# A nanobody against FliW, one change at a time

Let's begin with the surface the binder covered: a patch of loops and helical turns, mostly in the first half of the target chain, where acidic side chains mingle with nonpolar ones. The target was the flagellar assembly factor FliW from Eubacteriales, possibly a single domain of it.

The target sequence: MISLQSLDDETLSFILMNPFRIFPDYTPEISGQDLRELGAESPDDISYYVVSTIRETVAGSTVNLKAPLAVNALNRRAKQIILDQPEYTFRHALGSTNRKEGE

The starting nanobody, 125 residues long: QVQLVESGGGSVQAGGSLRLSCAASGQTSSIEVFGWFRQAPGKEREGVAALPRLGGSTYYADSVKGRFTVSLDNAKNTVYLQMNSLKPEDTALYYCAAALFYSPLPLDPKRYKYWGQGTQVTVSA

A model of the two together, with the target as the first chain:
């Protein structure tokens, strides 16, 4: 996990995170062109990360499921890709879930 | 547009072998993953094998590992499924499928855009 703090807004942080840990059904689809640009020899070379924008409360926090960072760990190339899947959005709300049910 | 046509199905006794073929035509250069799926009566369609064009890695359902082999002839745009040591539970309608993108779930039928009509495989005891 990598955390970045906004210099202009102390209540705003960016966290690069593993989306599969939070969204196990997340199925990013990557094109062959993107794999070639990443120098991948196999789709298995690619790891995915997403940027979360964290506010003081979960209610204002979001995650970018639409544009993950695709990383080829073997050659350390990375590219932010934009998914064509319509179910993913740039600002998926983290606080709109059943978290309040915390029973 | 991509068209997929399966062939090679038939009846065989348990322990036998069959080789399925799937000829792809149309915009075949857009295909990134070939998949084999099967559906037995009353069951959901399940992934059997998947072959990404990039890399040498193939994916198999646990139930067929060591018995089935998927391969691709790029010059003919034809994917094959060699099925050895067949069992009665392998009886199903077998489908060839194509995906235009790579997915972390290569045996999930929801990831495939184009589908063939299927070829029947029947394995008798």
């Amino acid at each position: 996990m990598i955390s970045l703090q906004s210099l202009d807004d102390e209540t705003l942080s960016f966290i690069l995170m593993n989306p599969f840990r939070i969204f196990p059904d997340y199925t990013p689809e990557i094109s062959g062109q993107d794999l070639r640009e990443l120098g991948a020899e196999s789709p298995d070379d690619i790891s995915y990360y997403v940027v979360s924008t964290i506010r003081e409360t979960v209610a204002g926090s979001t995650v970018n499921l639409k544009a993950p960072l695709a990383v080829n760990a073997l050659n350390r190339r990375a590219k932010q890709i934009i998914l064509d899947q319509p179910e993913y959005t740039f600002r998926h709300a983290l606080g709109s879930t059943n978290r309040k049910e915390g029973e | 547009q991509v068209q997929l046509v399966e062939s090679g199905g038939g009846s065989v006794q348990a322990g036998g072998s069959l080789r399925l073929s799937c000829a792809a035509s149309g915009q075949t250069s857009s295909i990134e993953v070939f998949g084999w799926f099967r559906q037995a009566p009353g069951k959901e369609r399940e992934g059997v094998a998947a072959l990404p064009r990039l890399g040498g890695s193939t994916y198999y359902a646990d139930s067929v590992k060591g018995r089935f082999t998927v391969s691709l002839d790029n010059a003919k745009n034809t994917v094959y499924l060699q099925m050895n040591s067949l069992k009665p539970e392998d009886t199903a309608l077998y489908y060839c499928a194509a995906a235009l993108f790579y997915s972390p779930l290569p045996l999930d039928p929801k990831r495939y855009k184009y589908w063939g009509q299927g070829t029947q495989v029947t394995v008798s005891a």

Numbering runs sequentially along each chain, without an antibody scheme. Every structure here was modelled, and every verdict on binding is a prediction drawn from those models, not a measurement.

A script chose the changes, and each candidate was compared with the working design, the best so far. At first that was the starting nanobody, which could not be reliably placed on FliW.

## 1. L105->K

We start in the binder's CDR3 loop, where L105->K ranked worse. A nonpolar side chain became a charged one, but neither version had a dependable placement, so contacts offered no explanation.

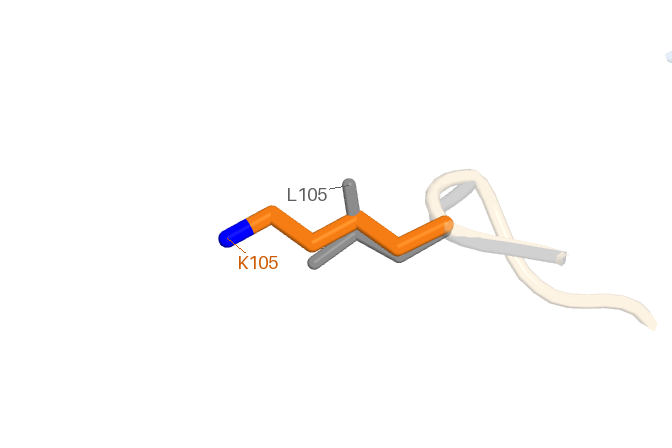
L105->K, with the old binder laid onto the new pose, the old side chain gray and the new one orange; target residues, blue in these close-ups, are too distant to appear. The close-ups each come from a single predicted structure, whose polar contacts are dashed; the text goes by what most predictions agree on, which may be fewer bonds.

## 2. S57->R

In CDR2, S57->R also ranked worse. A positive charge might seem a natural partner for an acidic surface, yet the binder's position remained uncertain.

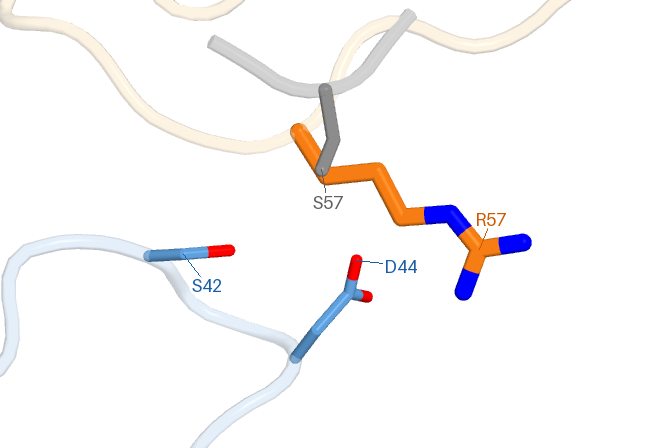
S57->R beside target residues S42 and D44.

## 3. P52->I

P52->I, also in CDR2, ranked below the working design. Isoleucine brought branched bulk in place of the proline ring, with no trustworthy interface to show what that did.

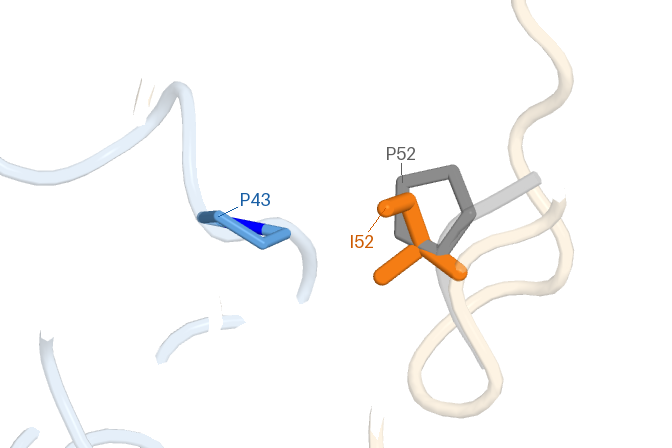
P52->I beside target residue P43.

## 4. F101->G

Back in CDR3, F101->G came out worse. Glycine removed the aromatic ring and freed the backbone. Either might have mattered, but the placement was too uncertain to say.

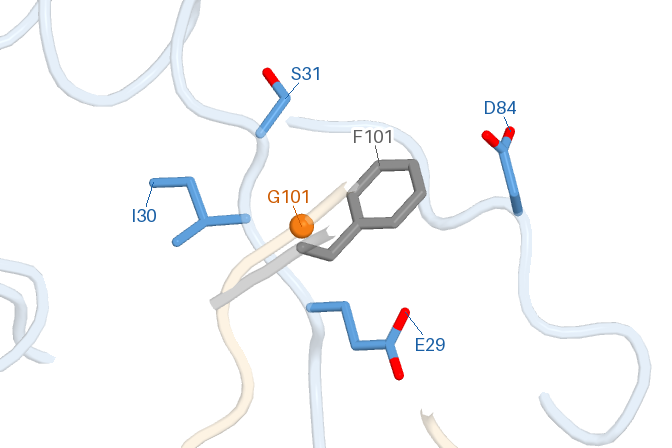
F101->G with target residues E29, I30, S31 and D84.

## 5. S103->T

S103->T ranked worse too. This CDR3 change kept the hydroxyl and added only a methyl group, and no reliable contacts accounted for the drop.

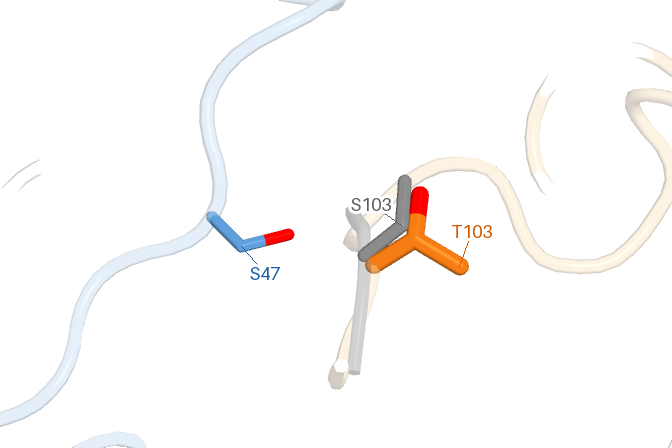
S103->T near target residue S47, with the old binder laid onto the new pose.

## 6. F101->Y

With F101->Y, the ranking stayed about level. The model did now place the binder: the tyrosine lay against the target's E29, I30 and S31 and hydrogen-bonded to its D84. An aromatic ring seemed acceptable here, but that extra bond brought no clear gain, and the working design kept F101.

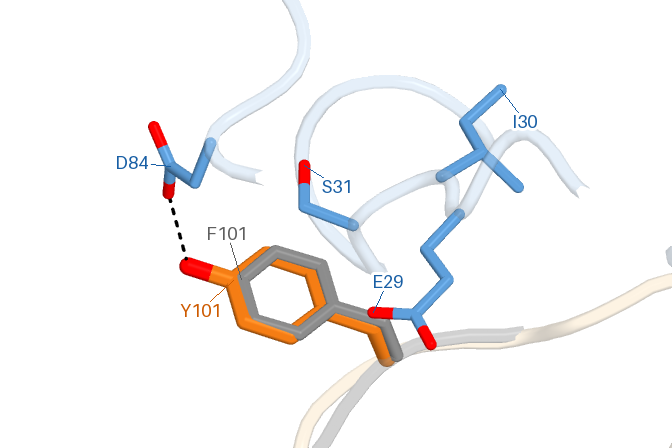
F101->Y with target residues E29, I30, S31 and D84.

## 7. F101->D

F101->D ranked worse and left the binder without a settled position. If it sat where the tyrosine had, aspartate would offer less packing surface and face the target's acidic E29 and D84, a plausible reason for the loss.

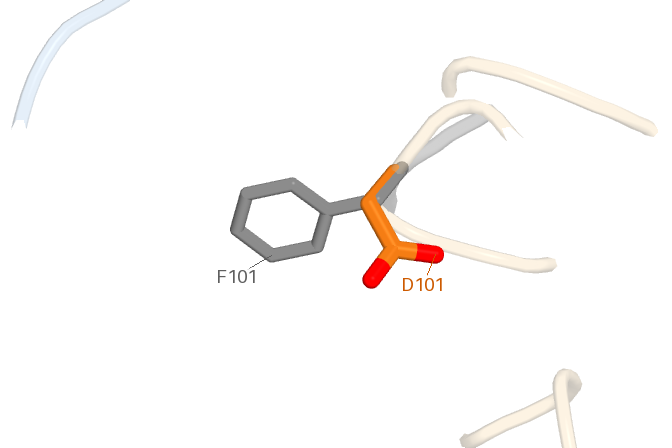
F101->D, with the old binder laid onto the new pose and no target residue close enough to draw.

## 8. P104->L

P104->L, in CDR3, left the ranking essentially unchanged and was not kept. With neither version securely docked, the tie said little about what this position needed.

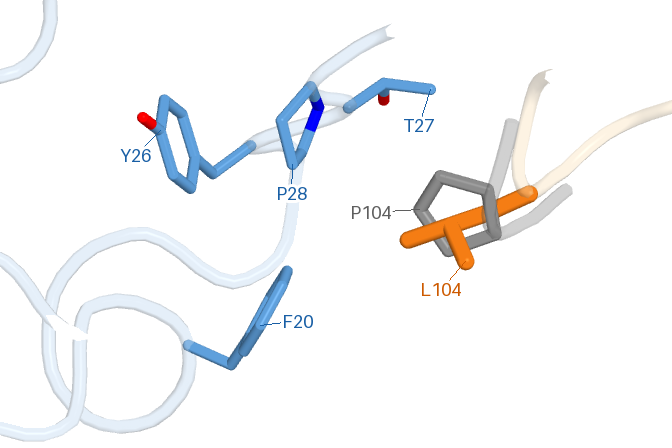
P104->L with target residues F20, Y26, T27 and P28.

## 9. S103->Y

A worse ranking followed S103->Y, again without a credible interface. Both larger replacements for this serine had now lost, perhaps because the loop had little room there.

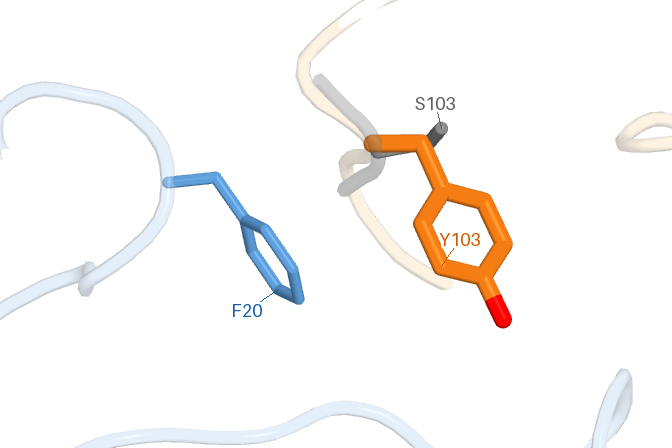
S103->Y near target residue F20, with the old binder laid onto the new pose.

## 10. Y102->M

Y102->M ranked worse as well. A flexible chain replaced a flat aromatic ring in CDR3, and the uncertain models left the cause open.

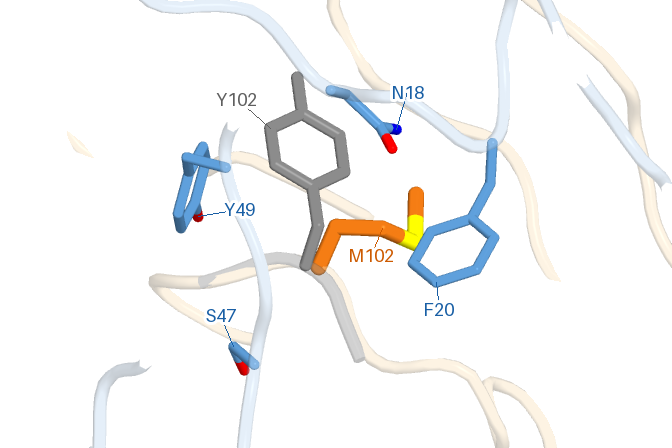
Y102->M with target residues N18, F20, S47 and Y49, the old binder laid onto the new pose.

## 11. R111->H

R111->H, late in CDR3, ranked far better and became the working design. The binder now had a well-defined placement, with H111 both hydrogen-bonding to and resting against the target's T27 and E29. Histidine's compact ring can donate and accept hydrogen bonds, which may have suited this polar spot better than a long, flexible arginine.

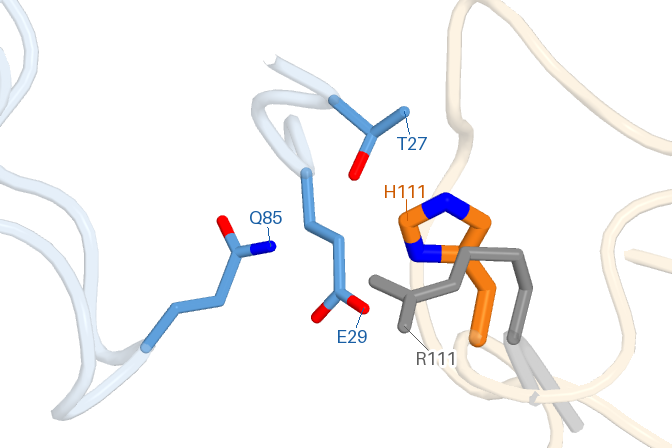
R111->H with target residues T27, E29 and Q85.

## 12. L105->K

Tried on this new background, L105->K ranked far worse. The leucine had leaned on the target's T27, and with lysine the placement became unreliable. Both tests of this change suggested that a nonpolar side chain served better here.

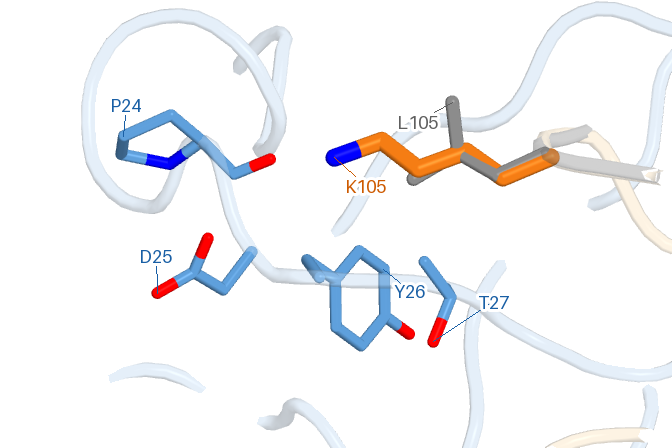
L105->K with target residues P24, D25, Y26 and T27, the variant laid onto the earlier pose.

## 13. P104->I

P104->I fell far below the working design. Proline had nestled against the target's F20, T27 and P28, whereas isoleucine gave no dependable docking. Both are nonpolar, so shape or backbone rigidity probably made the difference. The earlier leucine tie had come when there was no defined interface to lose.

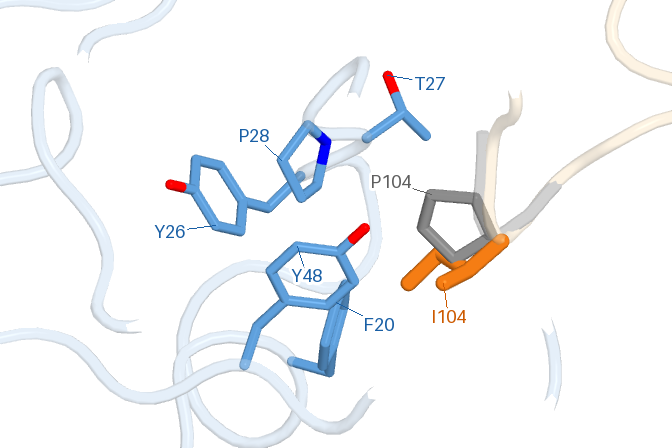
P104->I with target residues F20, Y26, T27, P28 and Y48, the variant laid onto the earlier pose.

## 14. D108->L

D108->L ranked far worse, and the binder lost its clear placement. This CDR3 aspartate had made no consistent contact with FliW, so lost contacts could not explain it. It may have helped hold the loop in shape.

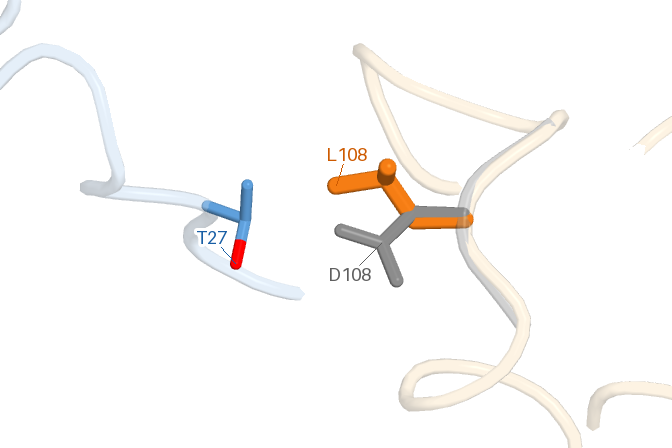
D108->L near target residue T27, the variant laid onto the earlier pose.

## 15. F101->G

On its return, F101->G ranked far worse. This time we could see what was removed: a ring lying along the target's E29, I30 and S31. Without it the docking was uncertain. Taken with the tyrosine and aspartate results, that pointed to a need for an aromatic side chain.

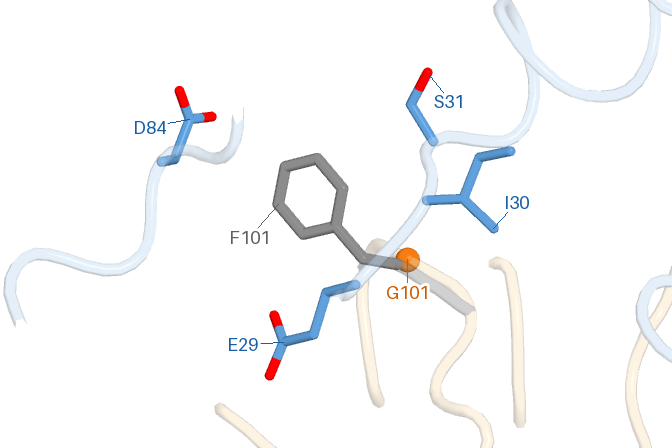
F101->G with target residues E29, I30, S31 and D84.

## 16. P52->A

P52->A ranked far better and joined H111 in the working design. Proline had only grazed the target's P43, while alanine sat against it. Nearby, the binder's S57 gained a hydrogen bond to the target's S42, and the binder's G55 lost its backbone-to-backbone bond with the target's E41. A smaller residue may have let CDR2 settle more snugly, which would also fit the loss with bulky isoleucine.

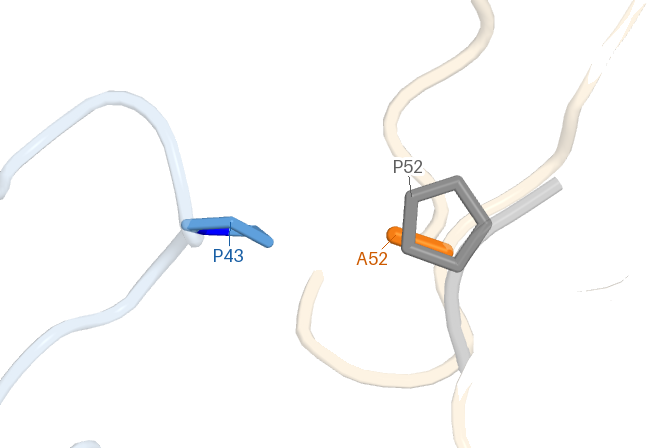
P52->A beside target residue P43.

## 17. P104->W

For P104->W, the ranking was far worse. Tryptophan still touched the target's F20 and T27 and added a hydrogen bond to the backbone of its Y26, but the contact with P28 disappeared. The new bond evidently did not make up for losing proline's compact fit or its hold on the loop.

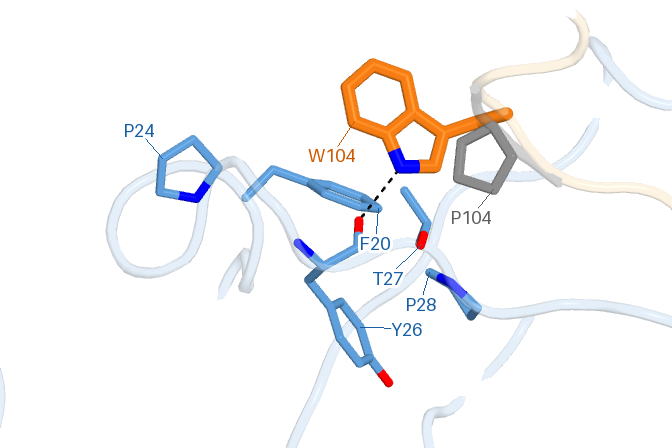
P104->W with target residues F20, P24, Y26, T27 and P28.

## 18. E32->S

In CDR1, E32->S ranked far worse and left the placement in doubt. The binder's glutamate had only brushed the target's G32, too little to explain such a drop. Its charge or a role in supporting the loops may have mattered.

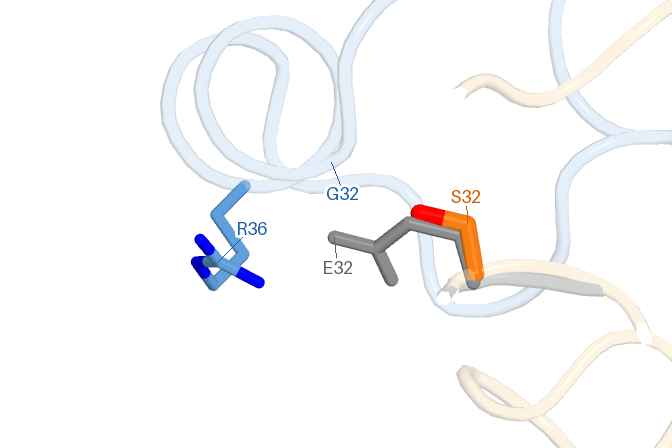
E32->S with target residues G32 and R36, the variant laid onto the earlier pose.

## 19. H111->R

Restoring arginine with H111->R ranked worse, though the binder stayed docked. Arginine kept the hydrogen bond and packing with the target's T27 and formed a salt bridge with its E29, but no longer packed against E29. The binder's K110 also lost its hydrogen bond and packing with T27. Histidine's fit, with room for that neighbour, seemed worth more than the salt bridge.

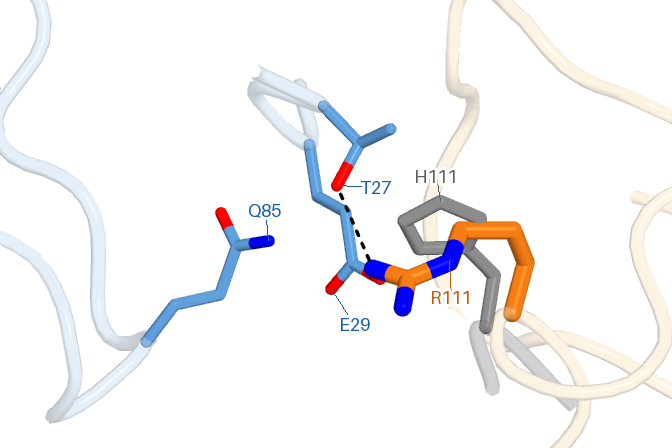
H111->R with target residues T27, E29 and Q85.

## What this target wanted

The best design carried P52->A/R111->H. It ranked far better than the start, and its predicted interface was confidently placed.

Its sequence: QVQLVESGGGSVQAGGSLRLSCAASGQTSSIEVFGWFRQAPGKEREGVAALARLGGSTYYADSVKGRFTVSLDNAKNTVYLQMNSLKPEDTALYYCAAALFYSPLPLDPKHYKYWGQGTQVTVSA

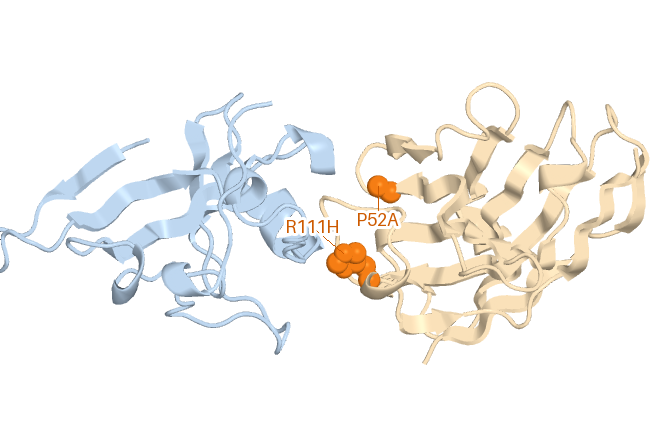
The whole final complex, with the target pale blue, the binder pale orange and the side chains changed by P52->A/R111->H as orange spheres.

So what did the predictions favor? In CDR3, they favored an aromatic ring at 101 along the target's E29 to S31, proline at 104 against its F20, T27 and P28, nonpolar leucine at 105 on T27, and histidine at 111 spanning T27 and E29, with the binder's K110 also bonding to T27. The binder's Y102 made a backbone-to-backbone hydrogen bond with the target's I30 and packed against G32, L35 and P43.

In CDR2, they favored a small alanine at 52 against the target's P43, and serine at 57, which bonded to its S42. The binder's L54 covered the target's L35 and A40 to P43, and its Y59 bonded to D44, though neither was varied.

The predictions argued against added bulk at 52, 103 or 104, against losing the ring at 101 or 102, and against positive charges at 57, 105 or 111, despite the acidic surface. They also favored keeping the binder's E32 and D108, which mattered with little or no direct contact. On this patch, close fit appeared to count for more than an extra hydrogen bond or salt bridge.